The binder covers a helical face of the RNA-binding protein KhpA from Candidatus Coatesbacteria. Aliphatic side chains and small alanines make up much of this surface, alongside a tyrosine, a tryptophan and several threonines and charged residues.

The target sequence is: MITEYQTNEESKLEEMVKYIVSRVVDHPEMVMVQIDNENDIIHVTLEVDKNDLGKVIGRSGTTAWALRTLIQAVAMKLGKRASFKIVE

The starting design, a minibinder of 91 residues, is: HLSPQFQILLEILLNVFDMSKAATDKRKATGYGTLAAKRTVKATIDAVIILIELLLEVDKGAPKETRRARRETLKKYKKLKKYHKAVVGDV

Modelled complex:
Amino acid sequence: MITEYQTNEESKLEEMVKYIVSRVVDHPEMVMVQIDNENDIIHVTLEVDKNDLGKVIGRSGTTAWALRTLIQAVAMKLGKRASFKIVE
Amino acid sequence: HLSPQFQILLEILLNVFDMSKAATDKRKATGYGTLAAKRTVKATIDAVIILIELLLEVDKGAPKETRRARRETLKKYKKLKKYHKAVVGDV
């Protein structure tokens, strides 16, 4: 396992995702966000309680789309691409 | 705490918006890159609006000051959406 430092912007990205999701779900204590840097790609993985998956995805996937879009915008400022995965 | 997080997003969006505007102002900017930048800025603005509106709907227990900050931020992003459309057109 490689220990990497996070930039100020990446820490803010993690905090942003955790904050928004925690206010949307019924089980905020089960929310986990992991950021892994891989050269030109920032991998963001979100875990929530299984009963909260629908809340994070949202109607017609609009919430997940919005989260992915914000993650991609932050990555673009850092000169990188983004991957966003919601884990069951 | 919401306001600081969305203020950071606003700063990020303004930087991306400046890139989109610069691409629009250049005569022979590549069509793909210019359109992609405009669409990215529009999508990001729409995403922020969606998430703030969701928080206003579902996070009813939030402190009064937090709800006020969310409404103020929503106003800012709706104005930015209108300005972006006026400057770069529909995308």

Every statement about binding here, like every structure, comes from computation rather than measurement.

Helix 1 of the starting binder places Leu9 against target Met16 and Leu70. Helix 2 lays Ala47, Ile50, Leu51 and Leu54 across a patch that includes target Ile20, Val24, Ala66 and Leu70, and Asp59 in the following loop forms a salt bridge with target Arg23. All substitutions are in the binder. Each mutant is made from, and compared with, the best design so far, called the incumbent.

## Mutant 1: position 6

Phe6→Met, in helix 1, is predicted to stabilize the complex. The phenylalanine has no consistent partner, whereas methionine rests against target Tyr19. Nearby, binder Ile8 gains target Glu15 and binder Leu9 gains target Tyr19 and Ile20, although binder Ile12 loses target Val74. The flexible side chain may let the helix settle differently. This mutant becomes the incumbent.

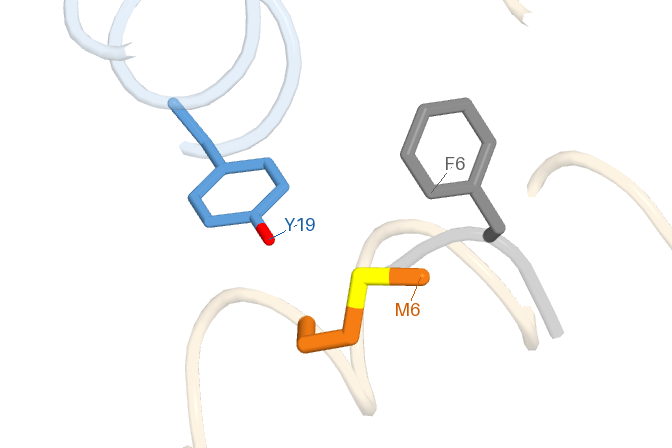
Phe6→Met beside target Tyr19, with the old binder superposed on the new pose, the old side chain gray, the new one orange and the target residue blue. Each close-up shows one of several predicted models, with close polar atoms joined by dashes; only those that persist from model to model count as bonds in the text.

## Mutant 2: position 16

Val16→Ile, further along helix 1, gives a much poorer predicted binder. Valine only grazes target Leu70 and Val74, and with isoleucine no reliable pose emerges. An extra carbon on a stiff, β-branched side chain may point in an awkward direction, but there are no new contacts to confirm this. Valine stays.

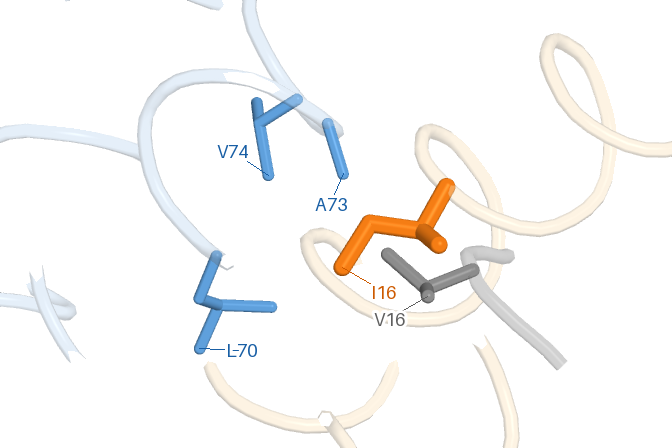
Val16→Ile, overlaid on the earlier pose, near target Leu70, Ala73 and Val74.

## Mutant 3: position 51

Leu51→Phe, in helix 2, is expected to reduce affinity sharply. Leucine occupies a hydrophobic pocket formed by target Ile20, Ala66, Leu67 and Leu70, while the mutant cannot be placed with confidence and is discarded. Phenylalanine is also nonpolar, so the likely difficulty is its broad, rigid ring.

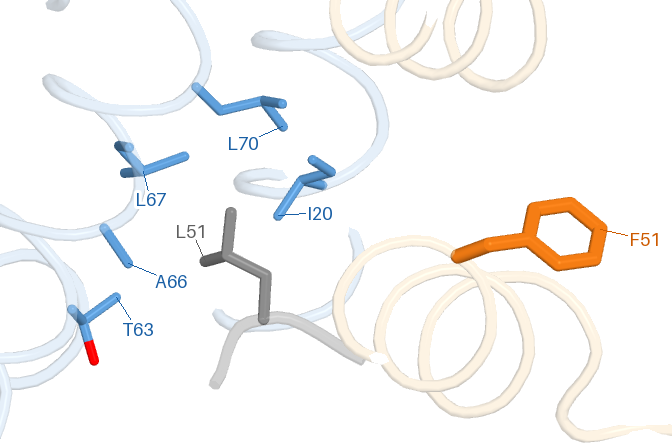
Leu51→Phe, overlaid on the earlier pose, among target Ile20, Ala66, Leu67 and Leu70.

## Mutant 4: position 54

Leu54→Tyr, a turn further along helix 2, is predicted to destabilize the complex greatly. Like leucine, tyrosine lies against target Val24 and Thr63, and it adds a hydrogen bond to the backbone of target Lys55. Binder Ala47 also gains target Leu70. These contacts do not explain the loss, though fitting the ring and desolvating its hydroxyl may cost more than the bond returns. Leucine is retained.

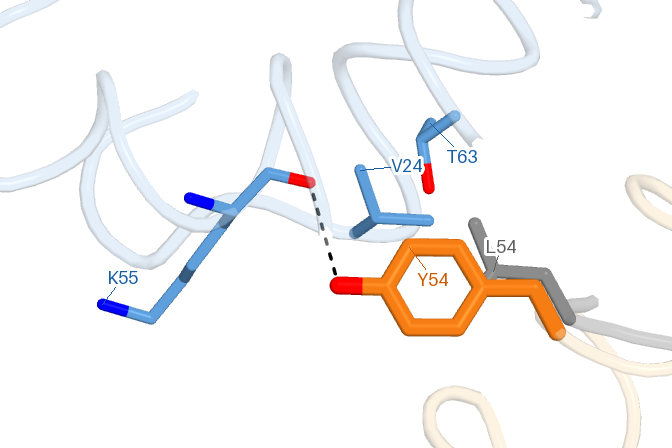
Leu54→Tyr with target Val24, Lys55 and Thr63.

## Mutant 5: positions 11, 19 and 59

Glu11→Tyr/Met19→Tyr/Asp59→Ser is a far poorer predicted binder. In helix 1, position 11 trades its salt bridge with target Lys12 for packing against that lysine and target Glu9, with a hydrogen bond to the latter. Binder position 19 shifts from target Lys77 to Met76. In the loop, serine gives up the salt bridge to target Arg23.

Binder Met6, Ile8 and Leu9 lose some packing too. Lost charge pairing or a disturbed helix 1 could be responsible, but the substitutions cannot be judged separately. None is kept.

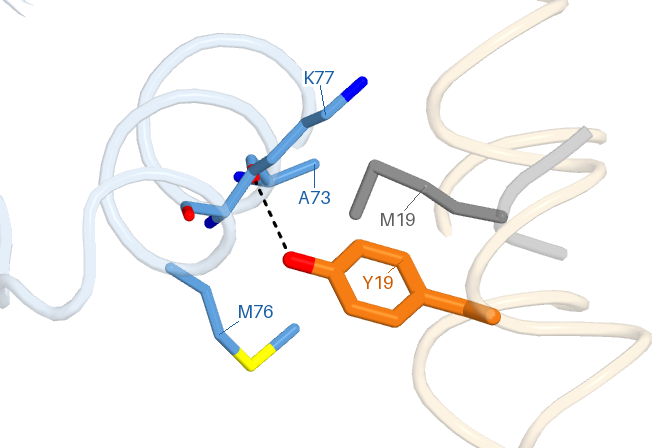
Met19→Tyr beside target Ala73, Met76 and Lys77.

## Mutant 6: position 51

With Leu51→Arg, expected affinity falls steeply. The leucine's packing against target Ile20, Ala66, Leu67 and Leu70 gives way to a complex with no dependable arrangement. A long, charged side chain is probably costly to bury among these nonpolar groups, and the incumbent stands.

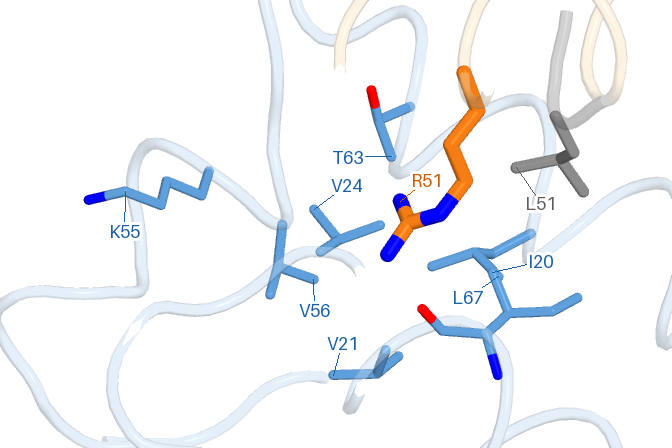
Leu51→Arg, overlaid on the earlier pose, near target Ile20, Val24, Thr63 and Leu67.

## Mutant 7: positions 8, 9 and 54

Ile8→Gln/Leu9→Val/Leu54→Gln is predicted to be strongly destabilizing. Binder Gln8 keeps target Lys12 but loses Glu15. The shorter binder Val9 reaches target Met16 but no longer Tyr19 or Ile20. Binder Gln54 replaces packing against target Val24 and Thr63 with a hydrogen bond to the threonine. Each substitution removes nonpolar surface, a plausible cause, although this mutant alone cannot show which matters. It is set aside.

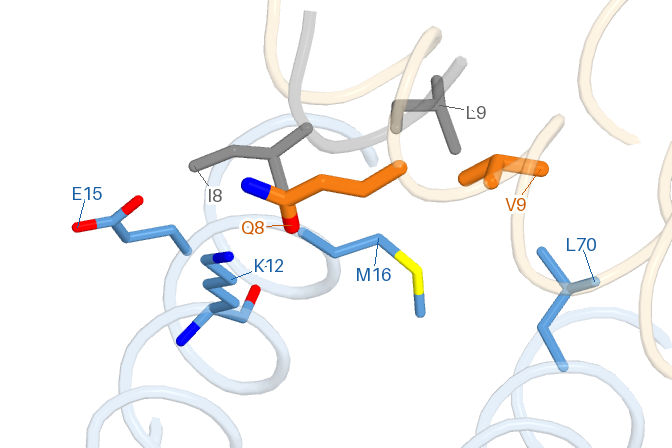
Ile8→Gln/Leu9→Val with target Lys12, Glu15, Met16 and Leu70, the old binder superposed on the new pose.

## Mutant 8: positions 44, 51 and 58

Thr44→Trp/Leu51→Trp/Val58→Leu, all in helix 2, is expected to reduce affinity severely. In the incumbent, Thr44 brushes target Thr69 and Ala73, Leu51 fills its pocket, and Val58 meets target Val24. Enlarging all three leaves no trustworthy pose. Given the result with phenylalanine, tryptophan at 51 is a reasonable suspect, but its effect is not isolated. The incumbent is unchanged.

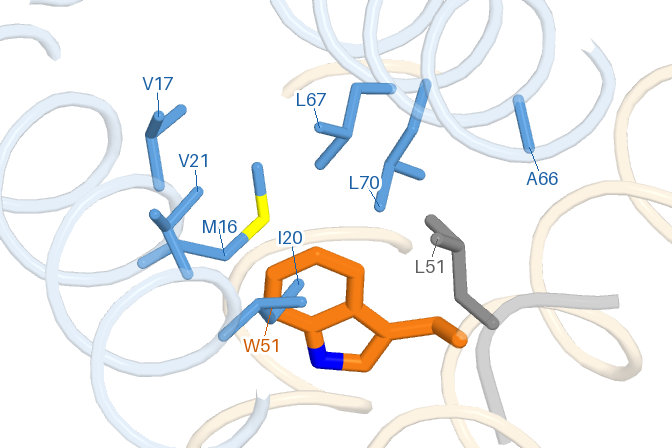
Leu51→Trp, overlaid on the earlier pose, among target Met16, Ile20, Leu67 and Leu70.

## Mutant 9: position 51

Leu51→His makes a much poorer predicted binder, whose position on the target is uncertain. Histidine is smaller than phenylalanine, but it still brings a flat ring to the pocket around target Ile20 and Leu67, and its nitrogens need hydrogen-bond partners. Both shape and polarity may count against it. Leucine remains.

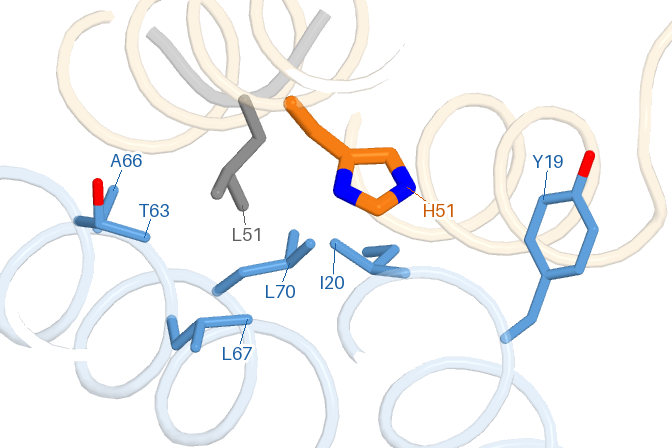
Leu51→His, overlaid on the earlier pose, among target Ile20, Ala66, Leu67 and Leu70.

## Mutant 10: positions 6, 7 and 27

Met6→Phe/Gln7→Arg/Arg27→Met, all in helix 1, is predicted to stabilize the complex greatly and becomes the incumbent. The restored phenylalanine now lies against target Tyr19, as methionine does. Positions 7 and 27 have no persistent target contact before or after. Elsewhere, binder Met19 gains target Ala73 and binder Ile50 gains target Thr62.

This mutant differs from the start only at 7 and 27, so its large predicted advantage over that design belongs to the pair, in unknown shares. Direct contacts do not explain it, and an effect on the binder's own helix or charge distribution is only a possibility.

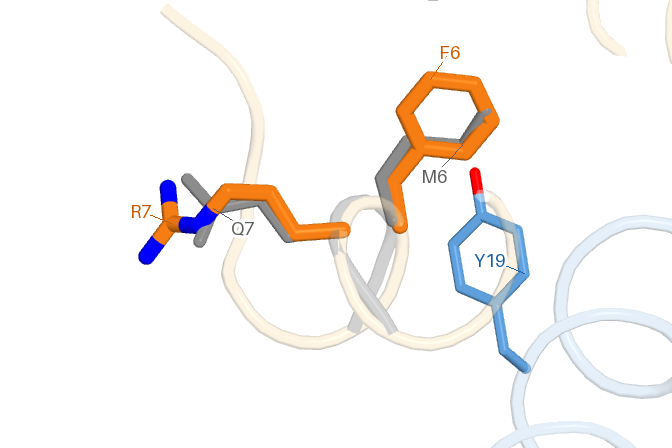
Met6→Phe/Gln7→Arg with target Tyr19.

## Mutant 11: positions 15, 51 and 59

Asn15→Gly/Leu51→Val/Asp59→Ser leaves predicted affinity about the same. Binder positions 15 and 59 retain only glancing contact with target Lys77 and Arg23, respectively. Valine keeps just target Ile20 from the leucine's pocket, while binder Leu54 loses target Thr63 and binder Val58 loses target Val24.

The thinner packing has surprisingly little effect. In this combination at least, the pocket seems to accept a smaller aliphatic residue, and the loop aspartate appears dispensable. With no gain, the mutant is not carried forward.

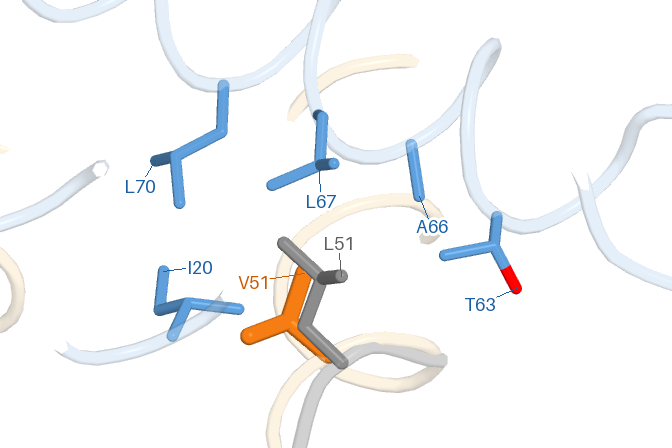
Leu51→Val among target Ile20, Thr63, Ala66, Leu67 and Leu70.

## Mutant 12: position 54

Leu54→Gln alone is neither a better nor a poorer predicted binder. A hydrogen bond to target Thr63 replaces packing against target Val24 and Thr63, apparently an even exchange, and the incumbent keeps leucine. This points to the substitutions at 8 and 9 as the likelier trouble in mutant 7, although the incumbent has changed in between.

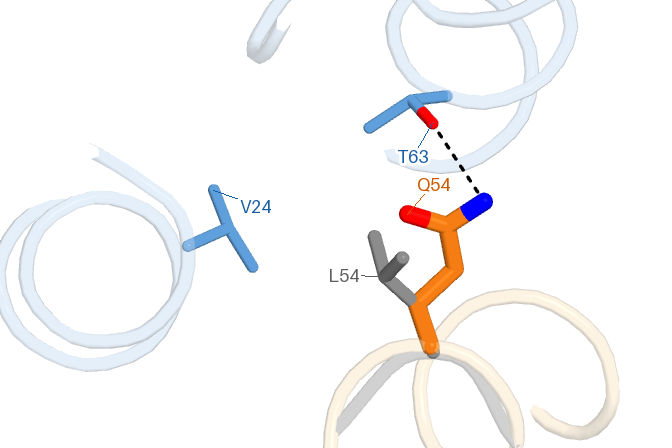
Leu54→Gln beside target Val24 and Thr63.

## Mutant 13: positions 11, 43 and 70

Glu11→Asp/Ala43→Gly/Arg70→Met has little effect on the predicted stability of the complex. The shorter aspartate loses the salt bridge to target Lys12, and glycine only skims target Trp65, where alanine packs. In helix 3, methionine drops the arginine's hydrogen bond to target Tyr19. Binder Leu55 meanwhile gains target Ile20. Either the lost interactions contribute little or the new packing offsets them. The mutant is not adopted.

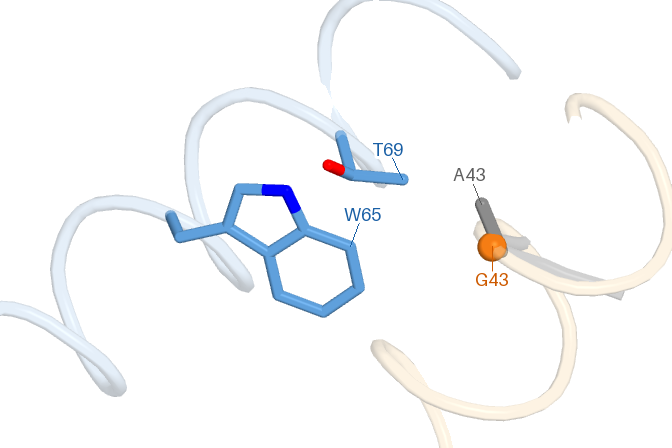
Ala43→Gly near target Trp65 and Thr69.

## Mutant 14: position 5

Gln5→Glu, early in helix 1, is expected to leave affinity essentially unchanged. Both side chains lean against target Tyr19, a contact that seems to depend more on their shared shape than on charge. Glutamine stays.

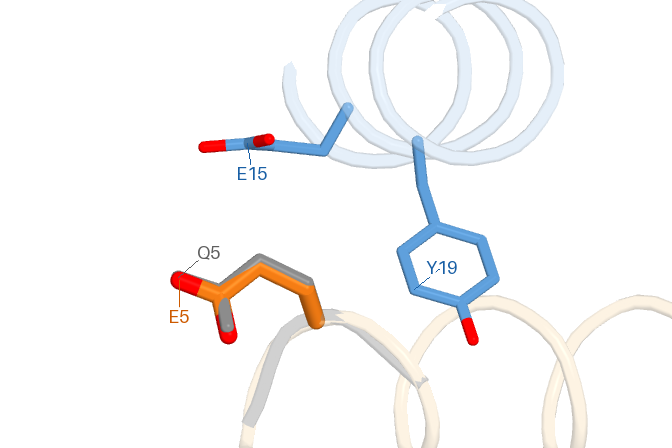
Gln5→Glu with target Glu15 and Tyr19.

## Mutant 15: position 50

Ile50→Leu, in helix 2, gives a comparable predicted binder. Leucine keeps target Thr62 and Ala66 but loses Trp65. Binder Ala43 also parts from that tryptophan, and binder Leu54 from target Thr63. The remaining nonpolar contact apparently suffices, but the incumbent is not displaced.

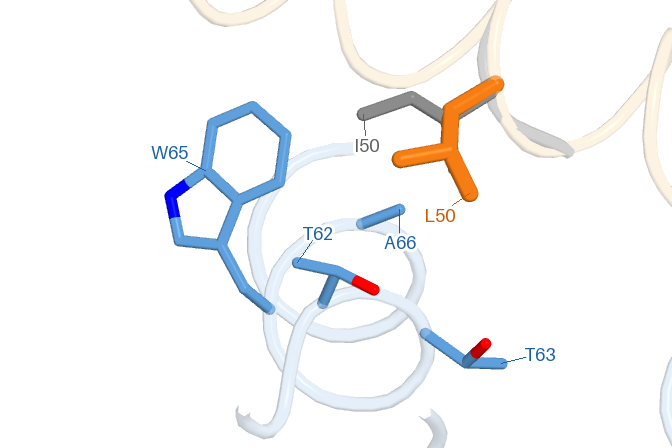
Ile50→Leu beside target Thr62, Thr63, Trp65 and Ala66.

## Mutant 16: position 16

Val16→Leu is predicted neither to stabilize nor to destabilize the complex appreciably. Where valine grazes target Leu70 and Val74, leucine reaches target Ala73. Binder Thr40 and Asp46 gain target Met76 and Trp65, respectively, while binder Glu11 and Met19 lose their packing against target Lys12 and Ala73.

Leucine and isoleucine are the same size, so the contrast with mutant 2 suggests that the position of the branch matters, though the two arise in different incumbents. Valine is retained.

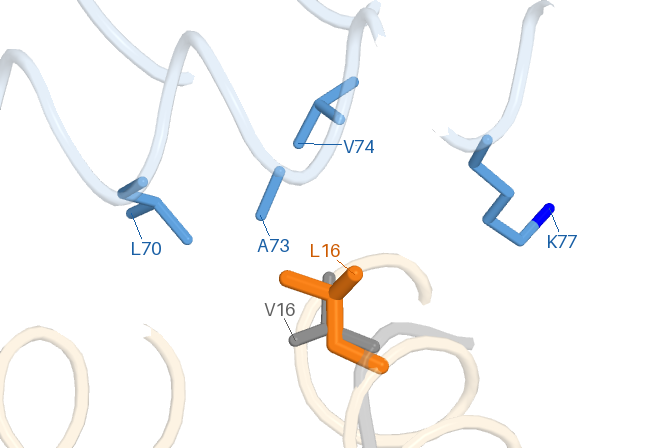
Val16→Leu near target Leu70, Ala73, Val74 and Lys77.

## The design and its interface

The best design overall is mutant 10, which amounts to Gln7→Arg/Arg27→Met on the starting sequence. It is a far better predicted binder than the start, and its interface is modelled with confidence.

Its sequence is: HLSPQFRILLEILLNVFDMSKAATDKMKATGYGTLAAKRTVKATIDAVIILIELLLEVDKGAPKETRRARRETLKKYKKLKKYHKAVVGDV

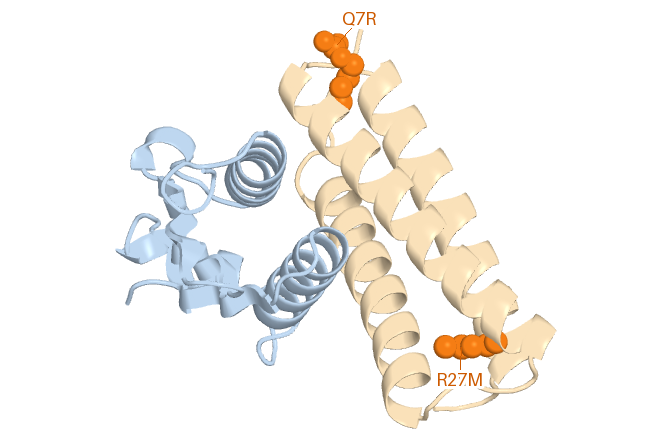
The whole final complex, with the target pale blue, the binder pale orange and the side chains from Gln7→Arg/Arg27→Met as orange spheres.

The predictions favor a binder that covers this face of KhpA with two helices bearing mostly aliphatic side chains of modest size. On helix 2, position 51 fits the pocket of target Ile20, Ala66, Leu67 and Leu70. Leucine suits it and valine is tolerated in one combination, whereas rings and arginine are best avoided. Position 54, beside target Val24 and Thr63, accepts leucine or glutamine but not tyrosine, and position 50 takes isoleucine or leucine.

On helix 1, the predictions favor keeping Ile8 and Leu9, tested only together, against the target helix running from Lys12 to Ile20. Phenylalanine or methionine at position 6 can cover target Tyr19, and position 16 does better with valine or leucine than with isoleucine. The polar contacts of binder Glu11, Asp59 and Arg70 appear replaceable, although tyrosines at 11 and 19 combined with serine at 59 are disfavored. Outside the direct contacts, the predictions favor Arg7 and Met27 as a pair.